# Minibinder mutations at an arginine-rich surface of RecX

A methionine stood out at this site on regulatory protein RecX from Gammaproteobacteria, a flexible, greasy side chain on a surface otherwise rich in arginine. The binder was a 94-residue minibinder that faced it with its second and third helices. All structures and binding outcomes here were computed, not measured.

Target sequence: MPDLSEQAFNSSTDGRPSEIRRTAMDLLARREHSRRELKQKLKKRFRDDALIEEQLDTLAEENLQSDTRYAESFLRQRFNRGHGPVRIRQEMRQKGIPDSDIQSVFASGEYDWYTSAEEVLLRKFGPEPPEDIKEKARRARFMQYRGFESEHYQHILEH

Starting binder: MTEEEFKEKAGKLVKKIRKLVEEYVRTNKDKKLIARKLAEYFENLAKAFEKEKFLAAVIFARNARRFLEDDDPEGELSKEMIKKYYRIEELYAQ

Modelled complex:
Amino acid sequence: MPDLSEQAFNSSTDGRPSEIRRTAMDLLARREHSRRELKQKLKKRFRDDALIEEQLDTLAEENLQSDTRYAESFLRQRFNRGHGPVRIRQEMRQKGIPDSDIQSVFASGEYDWYTSAEEVLLRKFGPEPPEDIKEKARRARFMQYRGFESEHYQHILEH
Amino acid sequence: MTEEEFKEKAGKLVKKIRKLVEEYVRTNKDKKLIARKLAEYFENLAKAFEKEKFLAAVIFARNARRFLEDDDPEGELSKEMIKKYYRIEELYAQ
Repeated sequence: MPDLSEQAFNSSTDGRPSEIRRTAMDLLARREHSRRELKQKLKKRFRDDALIEEQLDTLAEENLQSDTRYAESFLRQRFNRGHGPVRIRQEMRQKGIPDSDIQSVFASGEYDWYTSAEEVLLRKFGPEPPEDIKEKARRARFMQYRGFESEHYQHILEH
Repeated sequence: MTEEEFKEKAGKLVKKIRKLVEEYVRTNKDKKLIARKLAEYFENLAKAFEKEKFLAAVIFARNARRFLEDDDPEGELSKEMIKKYYRIEELYAQ
């Protein structure tokens, strides 16, 4: 296959619309990206910020890039890994997902954080209740690290 | 492989995947969120394919395959769809 765009432009820093689009589509073919993440990767190869933004707008209009789909996929994967909502929200912010999108996907997802917390506790510590206050505090600290709120697991630890 | 040859071979796969997605929705009522996302990925694929935007269609096929690998890797219908999405990707790479 001819690859004239790469051969014709040494390490072009401005890039042409078609070069930027092709690079972005190759990245999106590997996985979903947030707009911020895709932009950051494109800025490593191309200098024309306005042209990058134009291509990102076009890709979003074509539904090839979607912050909503990225957020939904991210939440699903982290939920399946036993992460709690506090941690997942923090990780989404680090990926550049706006707070409004984060709130929207949590509201629409219908995730059962109470059941998830129970399953995580059972897998980590088994079915036996904590023997004393020290072990109870250790388990609570673990659940906080996983990103659960106390209301999701406190009732389990108090029995 | 020419675009016309890809369109013919991948088109057959797209038709088979559509039926598998419809069956998944009917038979996996306990996985409504997965079924909804799967249908969205397929709709994007089908729209791109109809418009003959084949690289975009391959992107959606790969995304759908990865979604199934992450969220329902062991289901019988899921495994069958994963194979067909991957075949679309292979055809395009030729």

At the start, binder helix 3 laid L55, A56, I59 and F60 across the patch formed by target M25, A29 and L64, while helix 2 made mostly polar contacts. Each step was made on the template, meaning the best design up to that point, and judged against it.

1. Carrying N44→T and I59→S, the binder was predicted to bind worse than the template. Binder N44 had hydrogen bonded to target N63, and I59 had rested against target M25 and A29. The variant could not be placed reliably. Serine probably covered that nonpolar patch poorly, although either mutation could have been responsible.

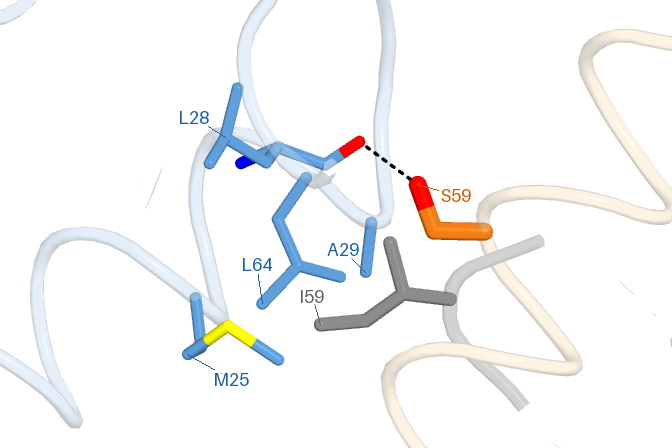
I59→S beside target M25, L28, A29 and L64, with the old side chain gray, the new one orange and target residues blue. Only one of the repeated predictions is pictured each time, with dashes for its possible hydrogen bonds; only those that persist from model to model count as bonds in the text.

2. Introducing L33→E and A56→Y lowered the predicted affinity. Binder L33, on helix 2, had only grazed target R76 and G109, whereas A56 had sat against target L64. No dependable complex emerged. Tyrosine may have been too large for the alanine's space, but its effect was not separated from that of the new charge.

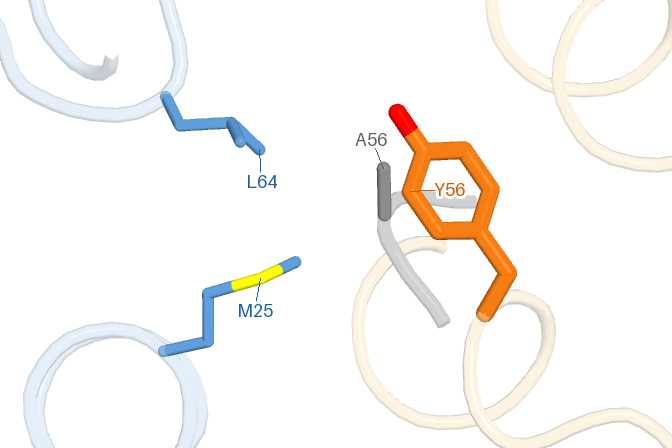
A56→Y near target M25 and L64, with the variant laid onto the template's pose.

3. According to the structural model, K37→Q greatly increased binding. On helix 2, the lysine had only brushed target R69 and E72, but glutamine hydrogen bonded to target S73 and R76. A neutral amide presumably suited these arginines better than another positive charge. Binder I59 also gained contact with target L64, and F67 with target R76. This variant became the template.

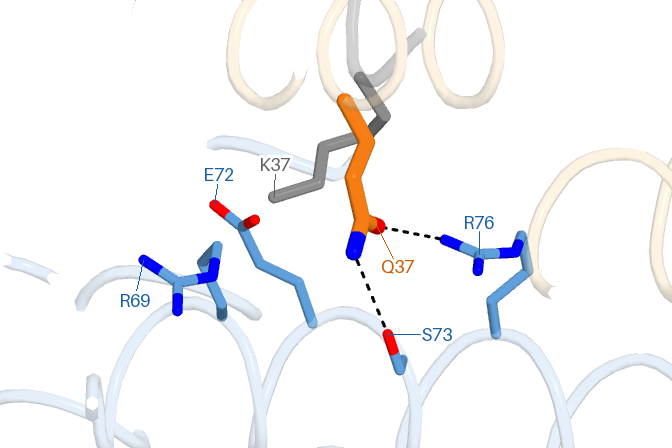
K37→Q among target R69, E72, S73 and R76.

4. For predicted binding, I59→Q with R66→A was very harmful. Binder I59 had covered target M25, A29 and L64, and R66, further along helix 3, had hydrogen bonded to the backbone of target R30. The variant had no trustworthy pose. Putting an amide on a greasy patch and removing a hydrogen bond donor were both plausible costs.

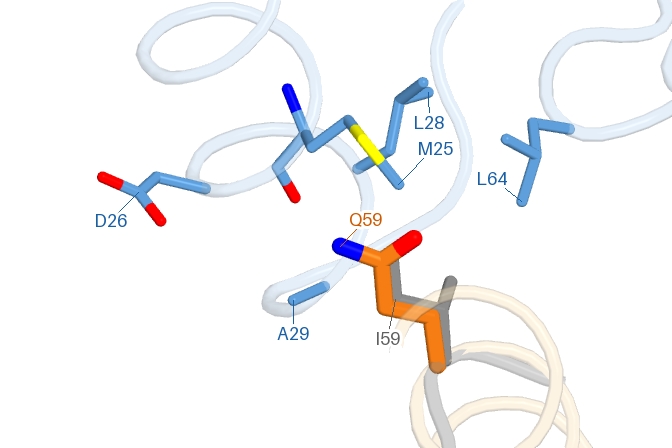
I59→Q near target M25, A29 and L64, superimposed on the template's pose.

5. Together, Y41→Q and D71→Y sharply decreased the computed affinity. Binder Y41, on helix 2, had hydrogen bonded to target E32 and lain against E32 and R69; glutamine held no lasting contact. On helix 3, Y71 still touched target R76 but lacked aspartate's salt bridge. The binder shifted, gaining contacts with target L28 and R31 while losing the salt bridge from its R36 to target E72 and the hydrogen bond from its N44.

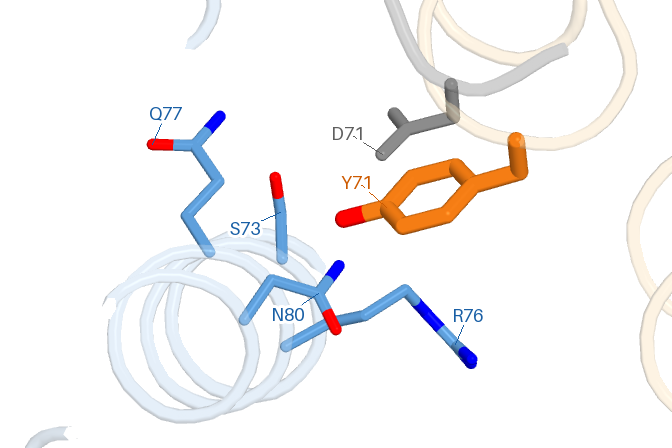
D71→Y beside target S73, R76, Q77 and N80.

6. Introducing R62→F on helix 3 decreased the modelled affinity. The arginine had hydrogen bonded to the backbone of target A29, whereas phenylalanine simply leaned on target A29 and R30. A bulky ring apparently made a poor substitute beside that backbone.

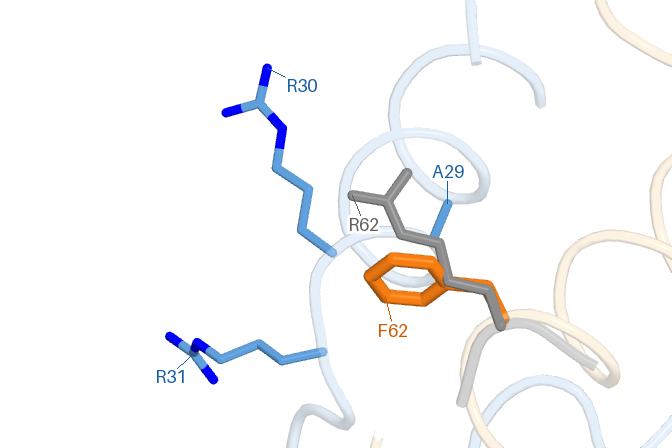
R62→F next to target A29, R30 and R31.

7. Carrying Q37→Y, the binder was expected to bind worse than the template. Tyrosine lay against target E72 and R76 and hydrogen bonded to the E72 backbone, but glutamine's bonds to target S73 and R76 were gone. The smaller amide seemed the better match for this polar surface.

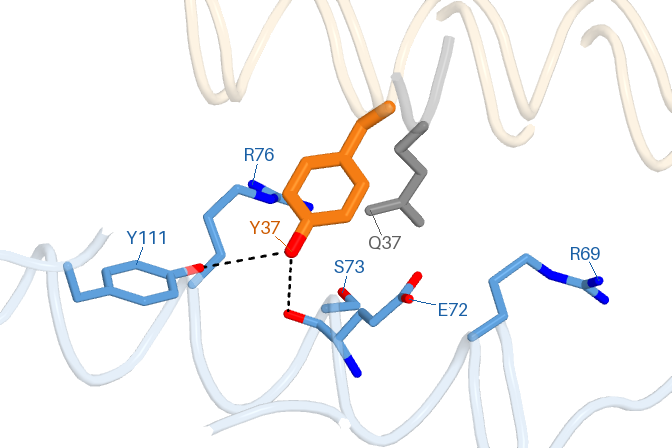
Q37→Y among target R69, E72, S73, R76 and Y111.

8. Introducing I59→V and F60→M lowered the predicted affinity substantially. Valine, just one carbon smaller, kept target L64 but no longer reached M25 or A29. Methionine touched target L64 and R69, where phenylalanine had touched N63 and L64. Binder R62 also lost its backbone hydrogen bond. Poorer coverage of the patch was a likely cause, though neither mutation was tested alone.

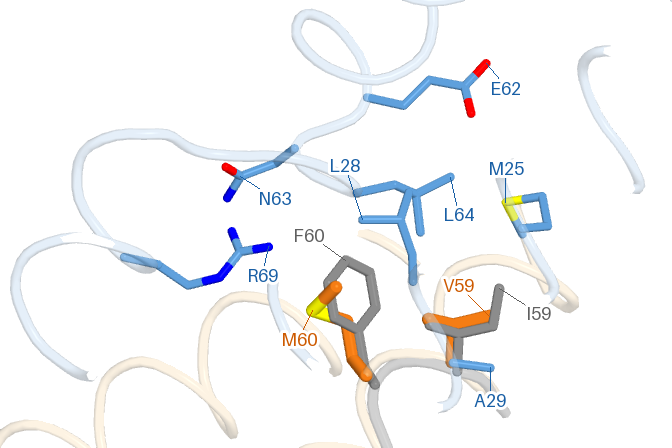
I59→V and F60→M near target M25, A29, N63, L64 and R69.

9. In the structural model, Y41→F with R62→L greatly decreased binding. The mutations removed the hydroxyl that had bonded to target E32 and the arginine that had bonded to the backbone of target A29. No reliable placement was found, so blaming those lost hydrogen bonds remained an inference.

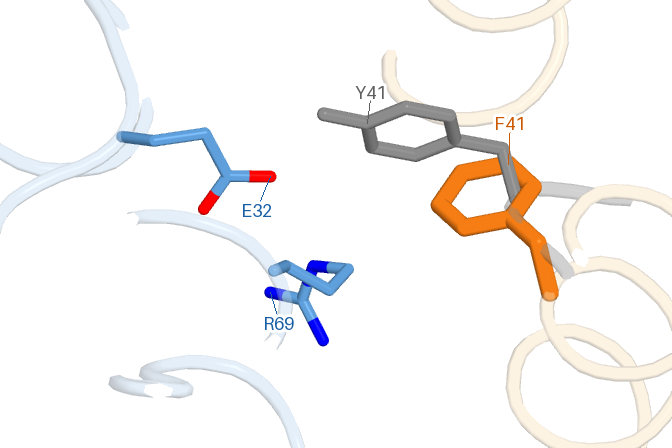
Y41→F beside target E32 and R69, overlaid on the template's pose.

10. For computed binding, Q37→H with I59→D was very damaging. Binder Q37 had bonded to target S73 and R76, and I59 had covered the nonpolar patch. The new arrangement was too uncertain to read. Burying aspartate there would probably have been costly, since it must shed water without gaining a charged partner, and histidine may have added to the loss.

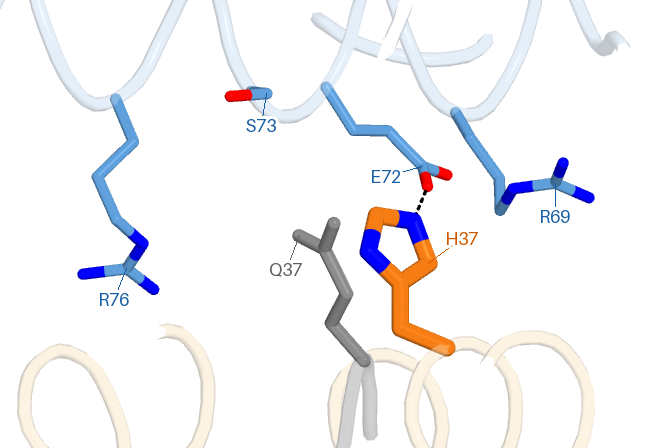
Q37→H near target R69, E72, S73 and R76.

11. Within the binder, L55→V and F60→Y decreased the predicted affinity. Valine retained leucine's contact with target M25, while tyrosine stayed on target L64 and added a hydrogen bond to the backbone of target E62. However, the binder moved. It gained contacts with target L28 and R69, but its R36 lost the salt bridge to target E72 and its Y41 lost the bond to target E32, apparently a poor trade.

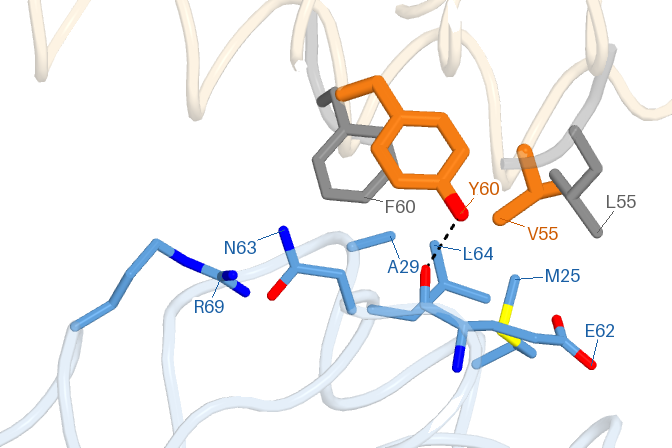
F60→Y and L55→V near target M25, E62, N63 and L64.

12. Introducing R62→A and F67→L on helix 3 increased the modelled affinity. Both new side chains did less themselves: A62 gave up the backbone bond and only skimmed target A29, and L67 hardly reached target R76, where phenylalanine had rested. Elsewhere, binder I59 gained contact with target L28, binder N63 met target E32, and binder R66 bonded to the backbone of target A29. The smaller residues may have let their neighbors settle closer. Both mutations entered the template.

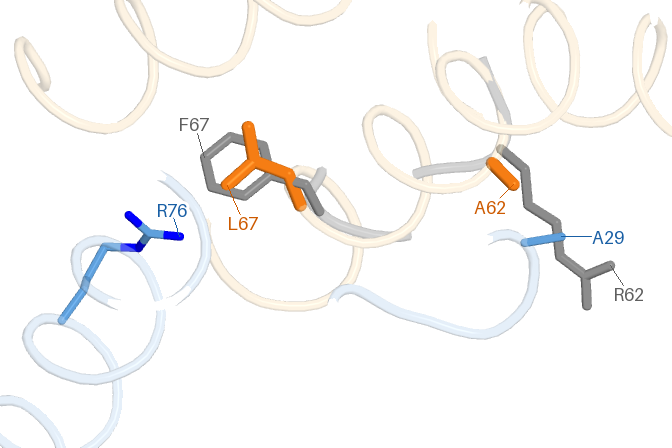
F67→L and R62→A with target A29 and R76.

13. Carrying R66→D, the binder was predicted to bind far worse than the template. Arginine had hydrogen bonded to the backbones of target A29 and R30 and lain along R30. Aspartate scarcely contacted R30, probably because it was short and could not donate hydrogen bonds to backbone carbonyls.

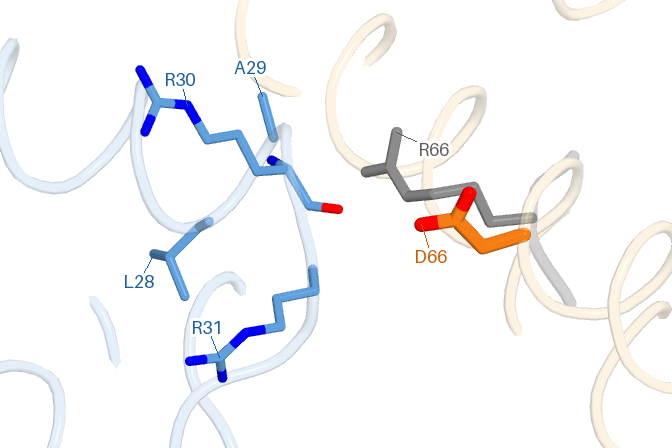
R66→D beside target L28, A29, R30 and R31.

14. Introducing R66→E lowered the computed affinity steeply. The same arginine contacts were at stake, and this time no credible pose emerged. An acid might have looked attractive beside target R30 and R31, but the result suggested that this position needed a donor for the backbone more than an opposite charge.

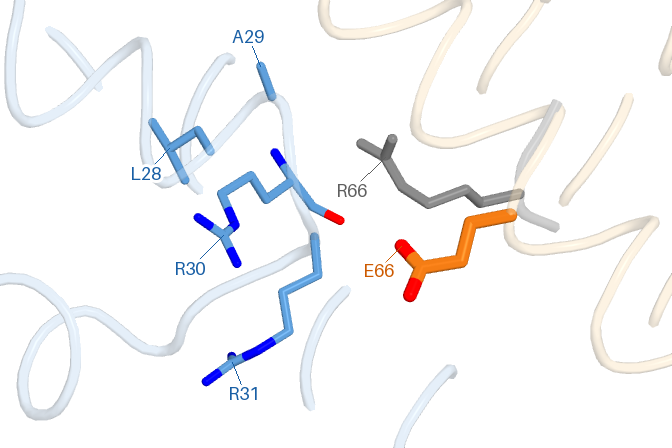
R66→E beside target L28, A29, R30 and R31.

15. According to the structural model, F60→Q with D71→A increased binding. Glutamine exchanged phenylalanine's contacts with target N63 and L64 for a hydrogen bond to the backbone of target N63. Alanine gave up the salt bridge to target R76, but binder D70 took it over, which may have offset the loss. Binder L33 lost contact with target Y111, and N44 lost its bond to target N63. Neither mutation could be credited alone, and both were carried into the template.

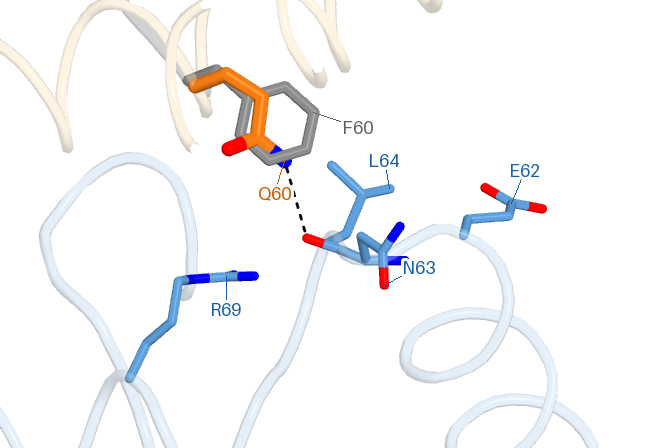
F60→Q near target E62, N63, L64 and R69.

16. For predicted binding, E40→Q with R66→W was very harmful. Binder E40, on helix 2, had formed a salt bridge with target R69, whereas glutamine made no persistent contact. Tryptophan spread over target A29, R30 and R31 without arginine's backbone hydrogen bonds. The broader contact evidently failed to repay the lost polar interactions.

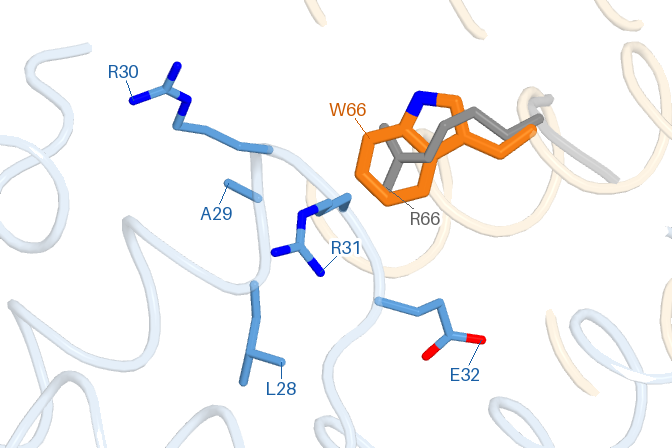
R66→W near target A29, R30, R31 and E32.

17. Within the binder, A62→S did not appreciably alter the predicted affinity. Serine, like alanine, only grazed target A29, and its hydroxyl appeared to add nothing. The template kept alanine.

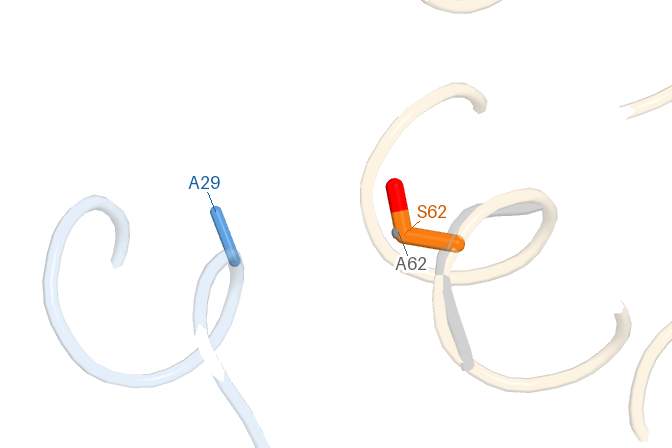
A62→S beside target A29.

The best design was the one from step 15, carrying K37→Q, F60→Q, R62→A, F67→L and D71→A. It was predicted to bind far better than the start, with a confidently modelled interface.

Final binder: MTEEEFKEKAGKLVKKIRKLVEEYVRTNKDKKLIARQLAEYFENLAKAFEKEKFLAAVIQAANARRLLEDADPEGELSKEMIKKYYRIEELYAQ

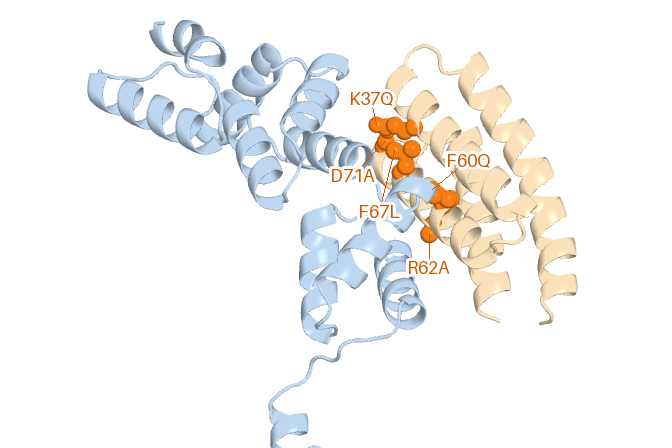
The final complex, with the target pale blue, the binder pale orange and side chains that differ from the start as orange spheres.

Overall, the predictions favored a compact nonpolar contact surrounded by polar ones. Binder I59 covered target M25, L28, A29 and L64, flanked by L55 and a small A56. Every variant that replaced one of these fared worse, although each carried a second mutation. The clearest preferences were arginine at binder position 66, to bond to the backbone of target A29 and R30, and glutamine at 37, which bonded to target E72 in the final complex.

Around these, the favored design kept Y41 bonded to target E32 and paired its R36, E40 and D70 with target E72, R69 and R76, respectively. It also had an amide at 60 and a small residue at 62. The predictions argued against polar or shorter residues at binder position 59, acids at 66, lysine or tyrosine at 37, and phenylalanine at 62.